This is a design run against a RelE/ParE-family toxin from Sulfurimonas, the toxin half of a type II toxin-antitoxin system. The binder is an antibody Fv, with heavy chain HC and light chain LC, each numbered sequentially from its first residue.

Target sequence: MSFISKDSKNRALNFKSQLDNKINNLVGFPYKFKQSENHSDVNVRDMTFKGYTVTYLVENENDRISILDIYKWIDK

Starting binder, the first template: VH: EVQLVESGGGLVQPGGSLRLSCATSGFTFSDFIMSWVRQPPGKALEWLGFIRAKENGETTEYSASVKGRFSISRDNSQSILYLQMNTLRAEDSATYYCARFRLKYMSLDYWGQGTSVTVSS VL: DIVMTQSPSSLAVSAGEKVTMSCKSSQSVQPPGYDRNALAWYQQKPGQSPKLLIYWASKRYSGVPDRFTGSGSGTDFTLTINGVQAEDLAVYYCKQGLEPFTFGGGTKLELK

This is the structural model for those sequences.
């Protein structure tokens, strides 16, 4: 979870709030985003938001979504 | 035993407002997405929207037909789901159901008996 | 929104007969890269609320008799009742589970 922190404190908090909202909104429509190319399990999906990728697992039997990873695209 | 019981329906004039309640029992209400669905007399079912569980910030989604006029809320301490309906129109006349959503089924597994709303001058 | 079209609008059969009914979607209800279809079937008996019968196109909900079978994929789905009984008198609705949820117009099953 330590992927932010080089921006101003206010921009970092606003970004985290926006990202948290996007993650919460996955619940209910979790198949909106494509299967993660990094995983063979079709229940592992990738959401992209402002240069970040959130990899999540849809756990149908447990009525939950688990966040597996959050990482920034490597741009040059 | 899961139970959902709607109440608050009735006759209301166009432009009026009405609040429906859905009392729930037999499950941990705050853990589940809850939805409203309506059915005009003799017609098909129409999904209206849902409200997410407490752990997901209780955010809402609405169908285009009611967005801006209807508001879904929940009282997790009393296990009650609400539908606030404003600016009612004749086409809002229907039986209104609350239902529980399950990601396991991508579907609504338990439904209440419904409450009737008639919008008429 | 994904439009769900059911046919026929009504049918009448004798007890013990096999019944099939169709549900077609205006676009695929299979989530991208997923191996299942977000399609459900509901039964609504006269004067009652809907009840879930089938989820993920072909899986029976708890307590649903095995005479009810769902099949199909992509845009074309079928509900089959193998050996209709008197208690099966109802309207049957399909629903797609992508955003936003939409229902078909229903198929009314009547007994002769």
């Amino acid at each position: 979870m330590s992927f932010i922190s080089k921006d101003s404190k206010n921009r970092a908090l606003n970004f985290k709030s926006q990202l948290d909202n996007k993650i919460n909104n996955l619940v209910g429509f979790p198949y909106k985003f494509k299967q993660s190319e990094n995983h063979s399990d079709v229940n592992v999906r990738d959401m992209t938001f402002k240069g970040y990728t959130v990899t999540y697992l849809v756990e149908n039997e447990n009525d939950r979504i688990s966040i597996l990873d959050i990482y920034k695209w490597i741009d040059k | 035993e899961v139970q959902l019981v709607e109440s608050g329906g009735g006759l209301v004039q166009p432009g009026g407002s009405l609040r429906l309640s859905c009392a729930t029992s037999g499950f941990t209400f705050s853990d589940f997405i809850m939805s409203w669905v309506r059915q005009p007399p003799g017609k098909a079912l129409e999904w209206l929207g849902f409200i997410r569980a407490k752990e997901n910030g209780e955010t809402t989604e609405y169908s285009a037909s009611v967005k801006g006029r209807f508001s879904i809320s929940r009282d997790n301490s009393q296990s009650i789901l609400y539908l606030q309906m404003n600016t009612l129109r004749a086409e809002d006349s229907a039986t209104y159901y609350c239902a529980r959503f399950r990601l396991k089924y991508m579907s609504l597994d338990y439904w209440g008996q419904g409450t009737s709303v008639t919008v008429s001058s | 929104d994904i439009v769900m079209t059911q046919s026929p609008s009504s049918l009448a059969v004798s007890a013990g007969e096999k019944v099939t009914m169709s549900c077609k979607s205006s676009q695929s209800v299979q989530p991208p890269g997923y191996d299942r279809n977000a399609l459900a079937w509901y039964q609504q008996k006269p004067g009652q609320s809907p009840k879930l019968l089938i989820y993920w196109a072909s899986k029976r909900y708890s307590g649903v008799p095995d005479r009810f079978t769902g099949s199909g994929s992509g845009t074309d789905f079928t509900l089959t009742i193998n050996g209709v009984q008197a208690e099966d008198l109802a309207v049957y609705y399909c629903k797609q589970g992508l955003e936003p949820f939409t229902f078909g117009g229903g198929t009314k099953l009547e007994l002769k």

Every structure and every verdict on binding below is computed; nothing here has been measured in the lab.

### Trial 1: HC Leu103 and LC Tyr34

What happens with tyrosine in place of HC Leu103 and leucine in place of LC Tyr34? The double mutant is predicted to bind more weakly, so the template stays. In the template, HC Leu103 nestles against target Pro30, Val58, Asp63 and Arg64, while LC Tyr34 packs on target Tyr31, Val42 and Asn43 and hydrogen-bonds to Tyr31, Asn43 and Asn60. The mutant's modelled pose is too uncertain to show what replaces these contacts. Leucine has no hydroxyl to make those hydrogen bonds, which may be part of the cost, but the two swaps can't be separated.

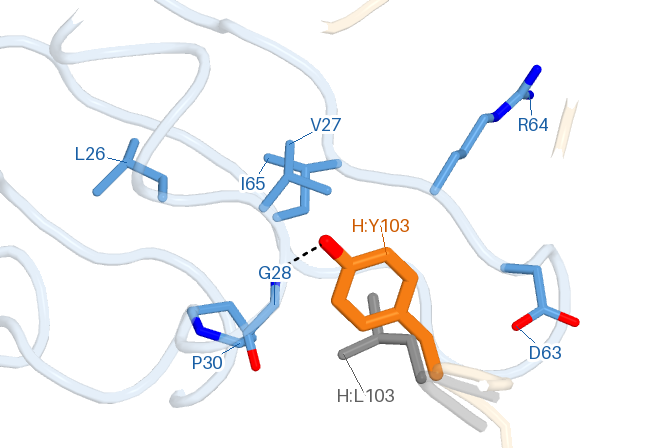
Tyrosine in place of HC Leu103, with the old side chain in gray, the new one in orange and target residues including Pro30, Asp63 and Arg64 in blue. Throughout, dashed lines are the polar contacts of just the one model drawn; some don't hold up in repeat predictions, and the text doesn't count them.

### Trial 2: HC Gly57

Does aspartate in place of HC Gly57 change anything? The mutant is predicted to bind about as tightly as the template, which is kept. Gly57 sits in CDR-H2 at the rim, only grazing target Asn24, and the aspartate does no more. Nearby, HC Asn56 now packs on Asn24, and the backbone of HC Leu103 gains a hydrogen bond to target Asn60. A likely reading is that a side chain with so little contact has little influence.

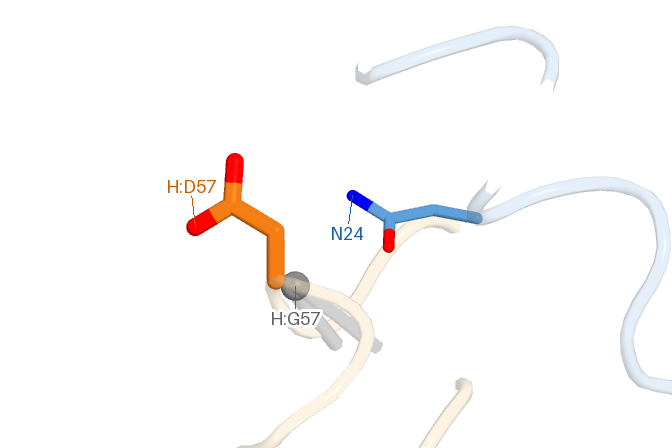
Aspartate in place of HC Gly57, near target Asn24.

### Trial 3: HC Phe50 and LC Phe101

Can the binder manage with asparagine in place of HC Phe50 and leucine in place of LC Phe101? The prediction is no real change, and the template carries on. Both phenylalanines pack on target Phe29, and HC Phe50 also covers Gly28. Their replacements make only slight contact with Phe29, and HC Arg52 loses its side-chain hydrogen bond to the backbone of Val27. The contacts thin out without a matching drop in the prediction, and they don't explain why.

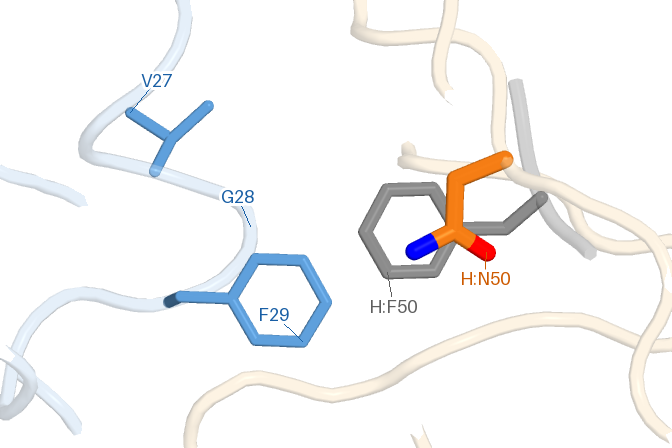
Asparagine in place of HC Phe50, with target Val27, Gly28 and Phe29.

### Trial 4: HC Lys104 and LC Pro31

How does the interface take methionine in place of HC Lys104 and glutamate in place of LC Pro31? This pair is predicted to bind more weakly, and the template is unchanged. HC Lys104 forms a salt bridge with target Glu61, and its backbone hydrogen-bonds to Asn60 and Asp63. LC Pro31 packs on target Tyr31. No reliable pose shows the mutant's own contacts. Methionine carries no charge to pair with Glu61, a plausible source of the loss, though the glutamate may contribute.

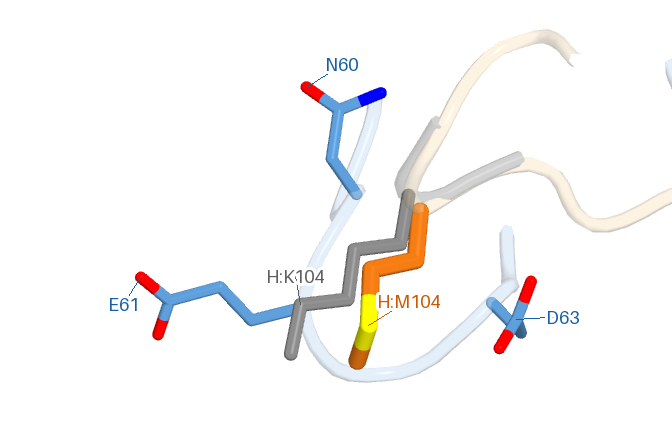
Methionine in place of HC Lys104, beside target Asn60, Glu61 and Asp63.

### Trial 5: HC Ile33 and LC Tyr34

What if lysine stands in place of HC Ile33 and tryptophan in place of LC Tyr34? The double mutant is predicted to bind more weakly, and the template remains. HC Ile33 packs on target Val27, a greasy pairing that a charged lysine suits poorly. Tryptophan keeps an aromatic ring at LC position 34 but is bulkier and lacks tyrosine's hydroxyl. Either could hurt; the pose is too unsure to say which does.

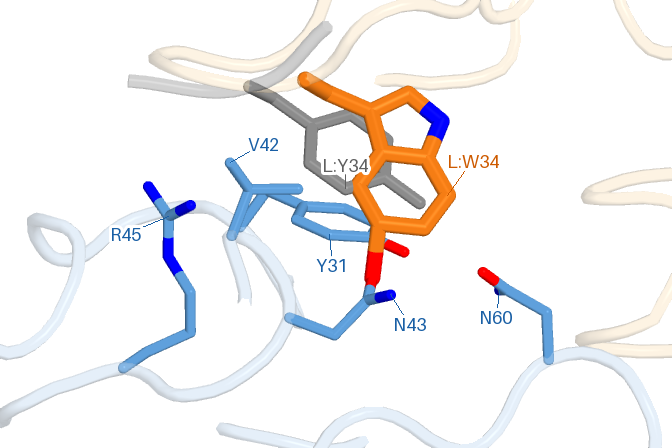
Tryptophan in place of LC Tyr34, among target residues including Tyr31, Val42, Asn43 and Asn60.

### Trial 6: HC Asn56 and HC Lys104

Would phenylalanine in place of HC Asn56 and threonine in place of HC Lys104 help? Together they are predicted to bind more weakly, so the template holds. HC Asn56 packs on target Val27, and HC Lys104 again brings its salt bridge to Glu61. Threonine is short and uncharged, so that bridge can't form, which probably matters. The part played by phenylalanine is unknown, because the mutant has no dependable pose.

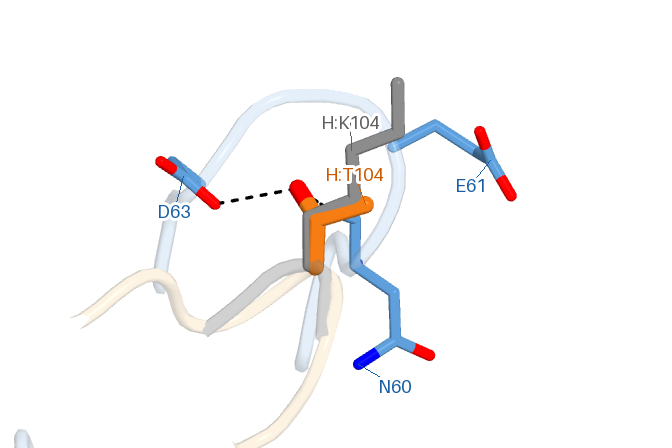
Threonine in place of HC Lys104, beside target Asn60, Glu61 and Asp63.

### Trial 7: LC Glu99

What does leucine do in place of LC Glu99? This single swap is predicted to bind more weakly, and the template stays put. LC Glu99 lies in CDR-L3, where it packs on target Phe29 and forms a salt bridge with Lys32. The mutant's placement is not trustworthy, but an uncharged leucine cannot pair with Lys32, and that is the likeliest reason for the drop.

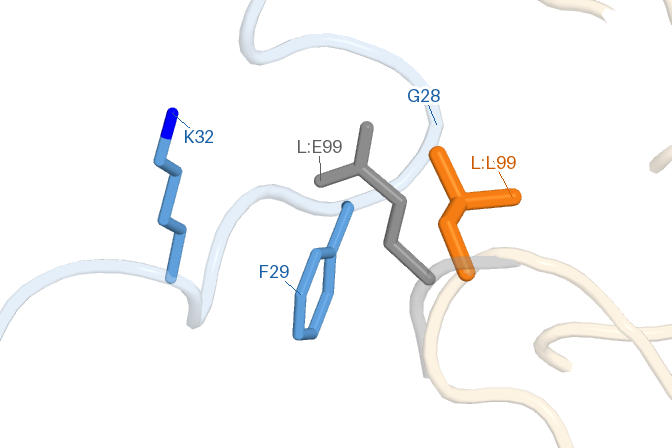
Leucine in place of LC Glu99, with target Gly28, Phe29 and Lys32.

### Trial 8: LC Arg36

Is LC Arg36 replaceable, with isoleucine in place of it? The mutant is predicted to bind about equally well, and the template does not change. The arginine's hydrogen bond to target Asn60 disappears, while isoleucine packs on Tyr31 and Val42. Neighboring LC Tyr34 gives up its contacts with Tyr31 and its hydrogen bond to Asn43. It looks like an even trade, greasy contact gained for polar contact lost.

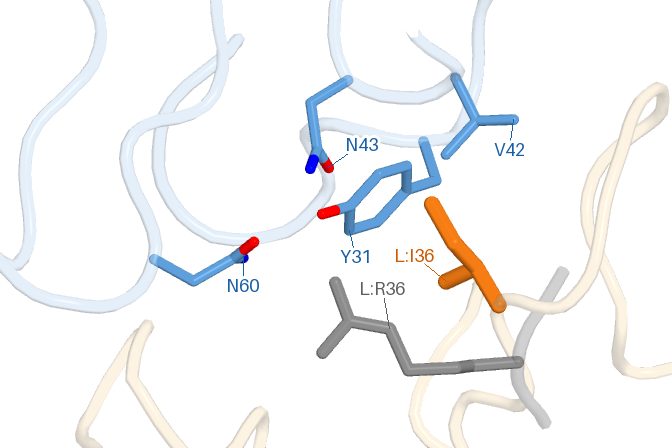
Isoleucine in place of LC Arg36, near target Tyr31, Val42, Asn43 and Asn60.

### Trial 9: HC Thr59 and HC Arg102

How do valine in place of HC Thr59 and histidine in place of HC Arg102 fare? The pair is predicted to bind more weakly; the template is retained. HC Thr59 hydrogen-bonds to target Asn25, and HC Arg102 forms a salt bridge with Asp63. Valine cannot make that hydrogen bond, and histidine is shorter and mostly uncharged at neutral pH. Both losses are plausible causes, but without a confident pose neither can be singled out.

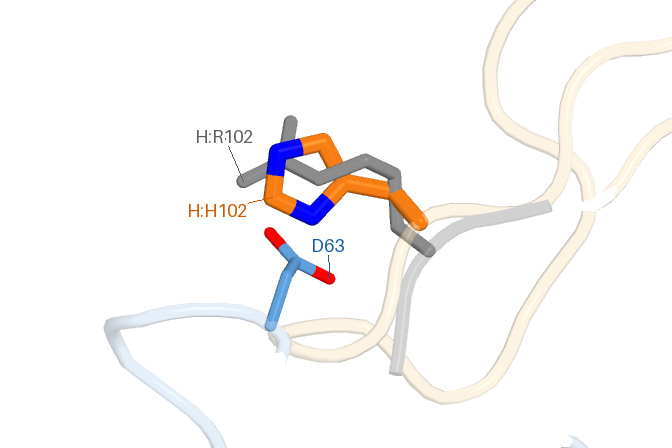
Histidine in place of HC Arg102, laid onto the earlier design's pose beside target Asp63.

### Trial 10: HC Arg102 and LC Tyr34

And glycine in place of HC Arg102, with arginine in place of LC Tyr34? Weaker binding is predicted once more, and the template stands. Glycine has no side chain to reach target Asp63, so the salt bridge must go. Arginine at LC position 34 lacks the aromatic ring that lies against Tyr31 and Val42. The blame can't be divided, and the mutant's pose is again unclear.

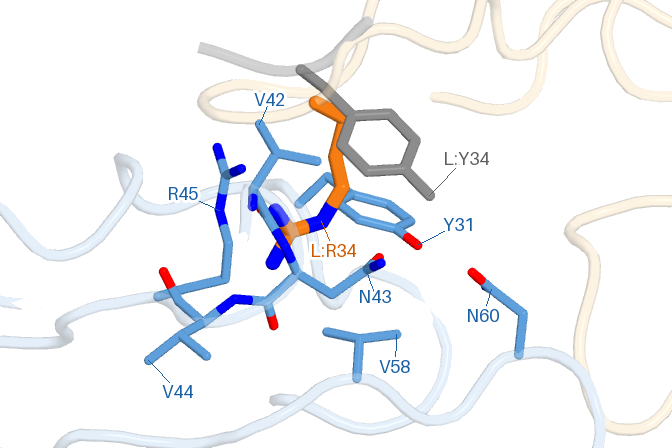
Arginine in place of LC Tyr34, laid onto the earlier design's pose near target residues including Tyr31, Val42 and Asn43.

### Trial 11: HC Phe50 and HC Gly57

What do methionine in place of HC Phe50 and alanine in place of HC Gly57 bring? This double mutant is predicted to bind far more tightly, and it becomes the new template. Methionine still packs on target Gly28 and Phe29, and alanine, like glycine, only brushes Asn24. Around them, HC Trp47 now packs on Phe29, HC Asn56 on Asn24 and LC Leu98 on Tyr31. There are losses too: HC Arg52's hydrogen bond to the Val27 backbone, and LC Glu99's contacts with Phe29 and Lys32. Methionine is nonpolar and flexible, which may suit the greasy Phe29 site, but the swaps were never tested apart.

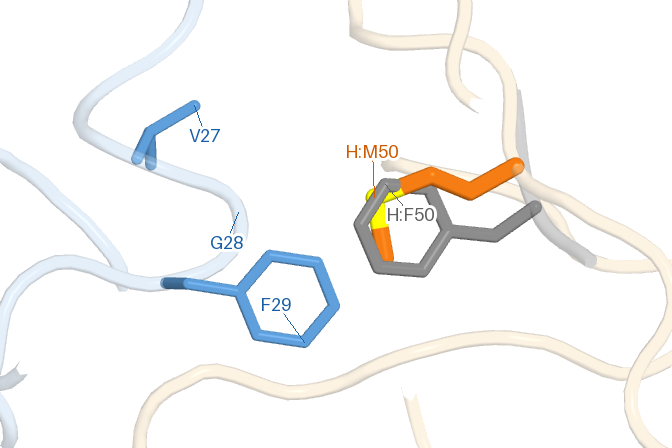
Methionine in place of HC Phe50, with target Val27, Gly28 and Phe29.

### Trial 12: LC Trp56 and LC Pro100

Can the new template take phenylalanine in place of LC Trp56 and leucine in place of LC Pro100? Predicted binding is essentially level, so the template is not replaced. LC Trp56 packs on target Tyr31, whereas the smaller phenylalanine only skims Asn60. Leucine, like proline, packs on Phe29. HC Met106 loses Pro30, and LC Tyr34 loses Asn43. The contacts alone don't show why these losses cost so little.

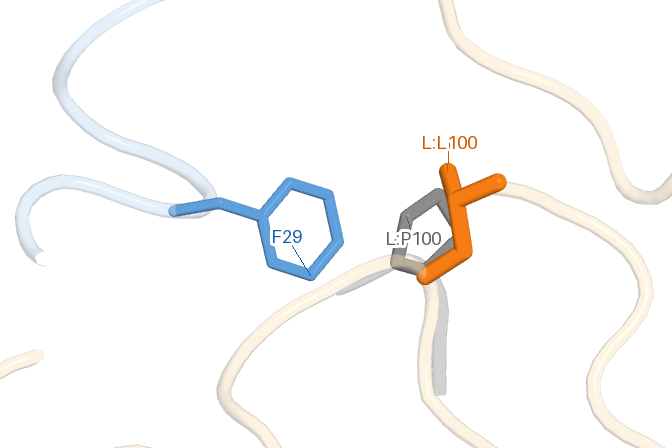
Leucine in place of LC Pro100, against target Phe29.

### Trial 13: HC Phe32

What does lysine do in place of HC Phe32? The mutant is predicted to bind more tightly and becomes the template. HC Phe32, in CDR-H1, has no steady contact with the target; lysine packs on Asp63 and forms a salt bridge with it. HC Glu55 also pairs with target Arg64, and HC Arg102 gains a hydrogen bond to the Glu61 backbone. In exchange, the HC Lys104 backbone lets go of Asp63, and LC Tyr34 drops its hydrogen bonds to Tyr31 and Asn43. The likely benefit is a positive charge beside an acidic residue, from a position that was idle.

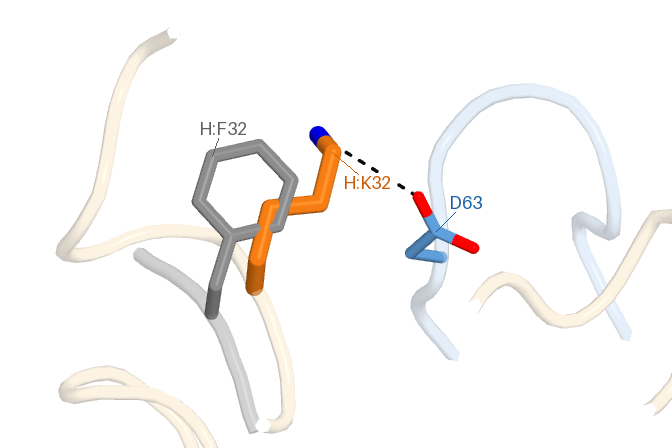
Lysine in place of HC Phe32, beside target Asp63.

### Trial 14: LC Tyr34 and LC Pro100

Does lysine work in place of LC Tyr34, with leucine in place of LC Pro100? The pair is predicted to bind more weakly, and the template is kept. Lysine still packs on target Tyr31 and Val42 and even hydrogen-bonds to Asn43, while leucine keeps proline's packing on Phe29. Across the interface, however, HC Lys32 loses its salt bridge with Asp63. That lost charge pairing may explain the drop, though how these swaps cause it is unclear.

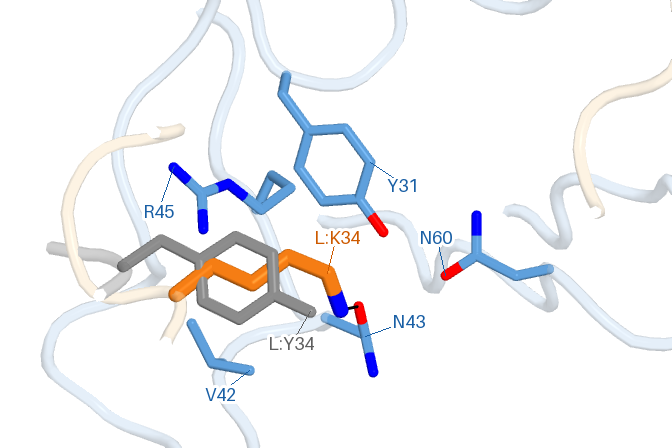
Lysine in place of LC Tyr34, near target Tyr31, Val42, Asn43, Arg45 and Asn60.

### Trial 15: HC Glu55 and LC Pro32

What about arginine in place of HC Glu55 and aspartate in place of LC Pro32? The double mutant is predicted to bind more tightly and takes over as the template. On the heavy chain, a salt bridge with target Arg64 gives way to an arginine packed against that same arginine, like charge near like. On the light chain, aspartate still packs on Lys34, and its side chain adds a hydrogen bond to the Gln35 backbone. HC Arg52 also gains one to Asn25. An acidic residue near Lys34 is a sensible fit, but the gain belongs to the pair.

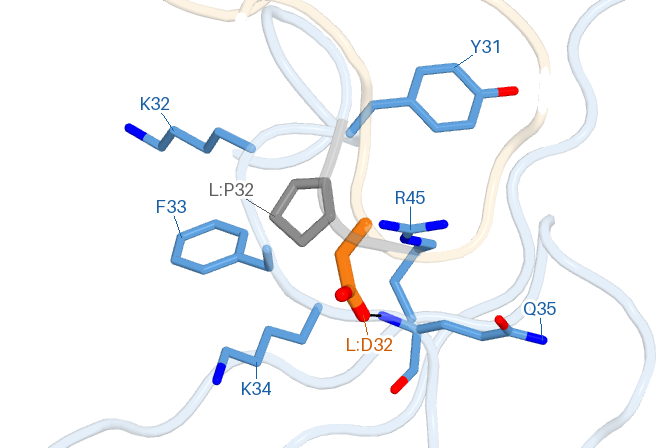
Aspartate in place of LC Pro32, with target Lys34, Gln35 and Arg45.

### The overall best

The Trial 15 mutant is the best of the run, predicted to bind far more tightly than the starting binder. It carries HC Lys32, Met50, Arg55 and Ala57, and LC Asp32.

Final sequence: VH: EVQLVESGGGLVQPGGSLRLSCATSGFTFSDKIMSWVRQPPGKALEWLGMIRAKRNAETTEYSASVKGRFSISRDNSQSILYLQMNTLRAEDSATYYCARFRLKYMSLDYWGQGTSVTVSS VL: DIVMTQSPSSLAVSAGEKVTMSCKSSQSVQPDGYDRNALAWYQQKPGQSPKLLIYWASKRYSGVPDRFTGSGSGTDFTLTINGVQAEDLAVYYCKQGLEPFTFGGGTKLELK

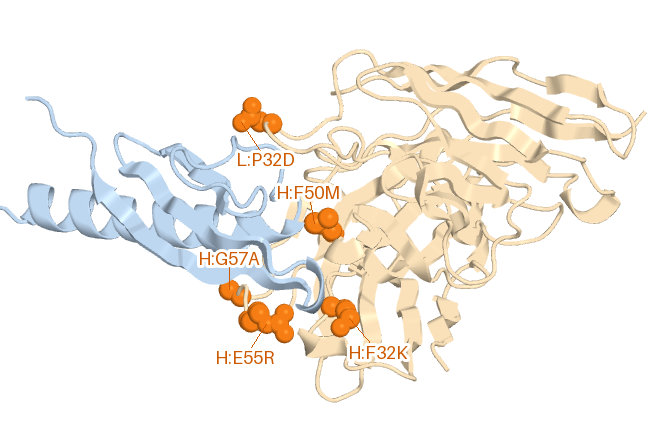
The whole final complex, with the target in pale blue, the binder in pale orange and the changed side chains as orange spheres.

### What this target wants from a binder

The predictions favor positive charge facing the target's acidic Glu61 and Asp63. HC Lys32 has the clearest support, since it was tested alone. HC Lys104 and Arg102 also look worth keeping: every replacement tried there is predicted to be weaker, though always alongside another swap.

Around target Phe29, they favor nonpolar side chains, with methionine at HC position 50 part of the largest gain. Asparagine there, in a pair, made no clear difference, so this is a preference and not a rule.

At LC position 34, tyrosine is the safe choice. Leucine, tryptophan, arginine and lysine all came out weaker, each with a partner swap. Keeping HC Ile33 against Val27 and HC Thr59 near Asn25 is prudent on similar, unisolated evidence.

Near Lys34, aspartate at LC position 32 looks promising, again as half of a pair. Leucine in place of LC Glu99 is best avoided in the starting binder, although the later templates do well without that residue's salt bridge. HC Gly57, at the rim, tolerates change.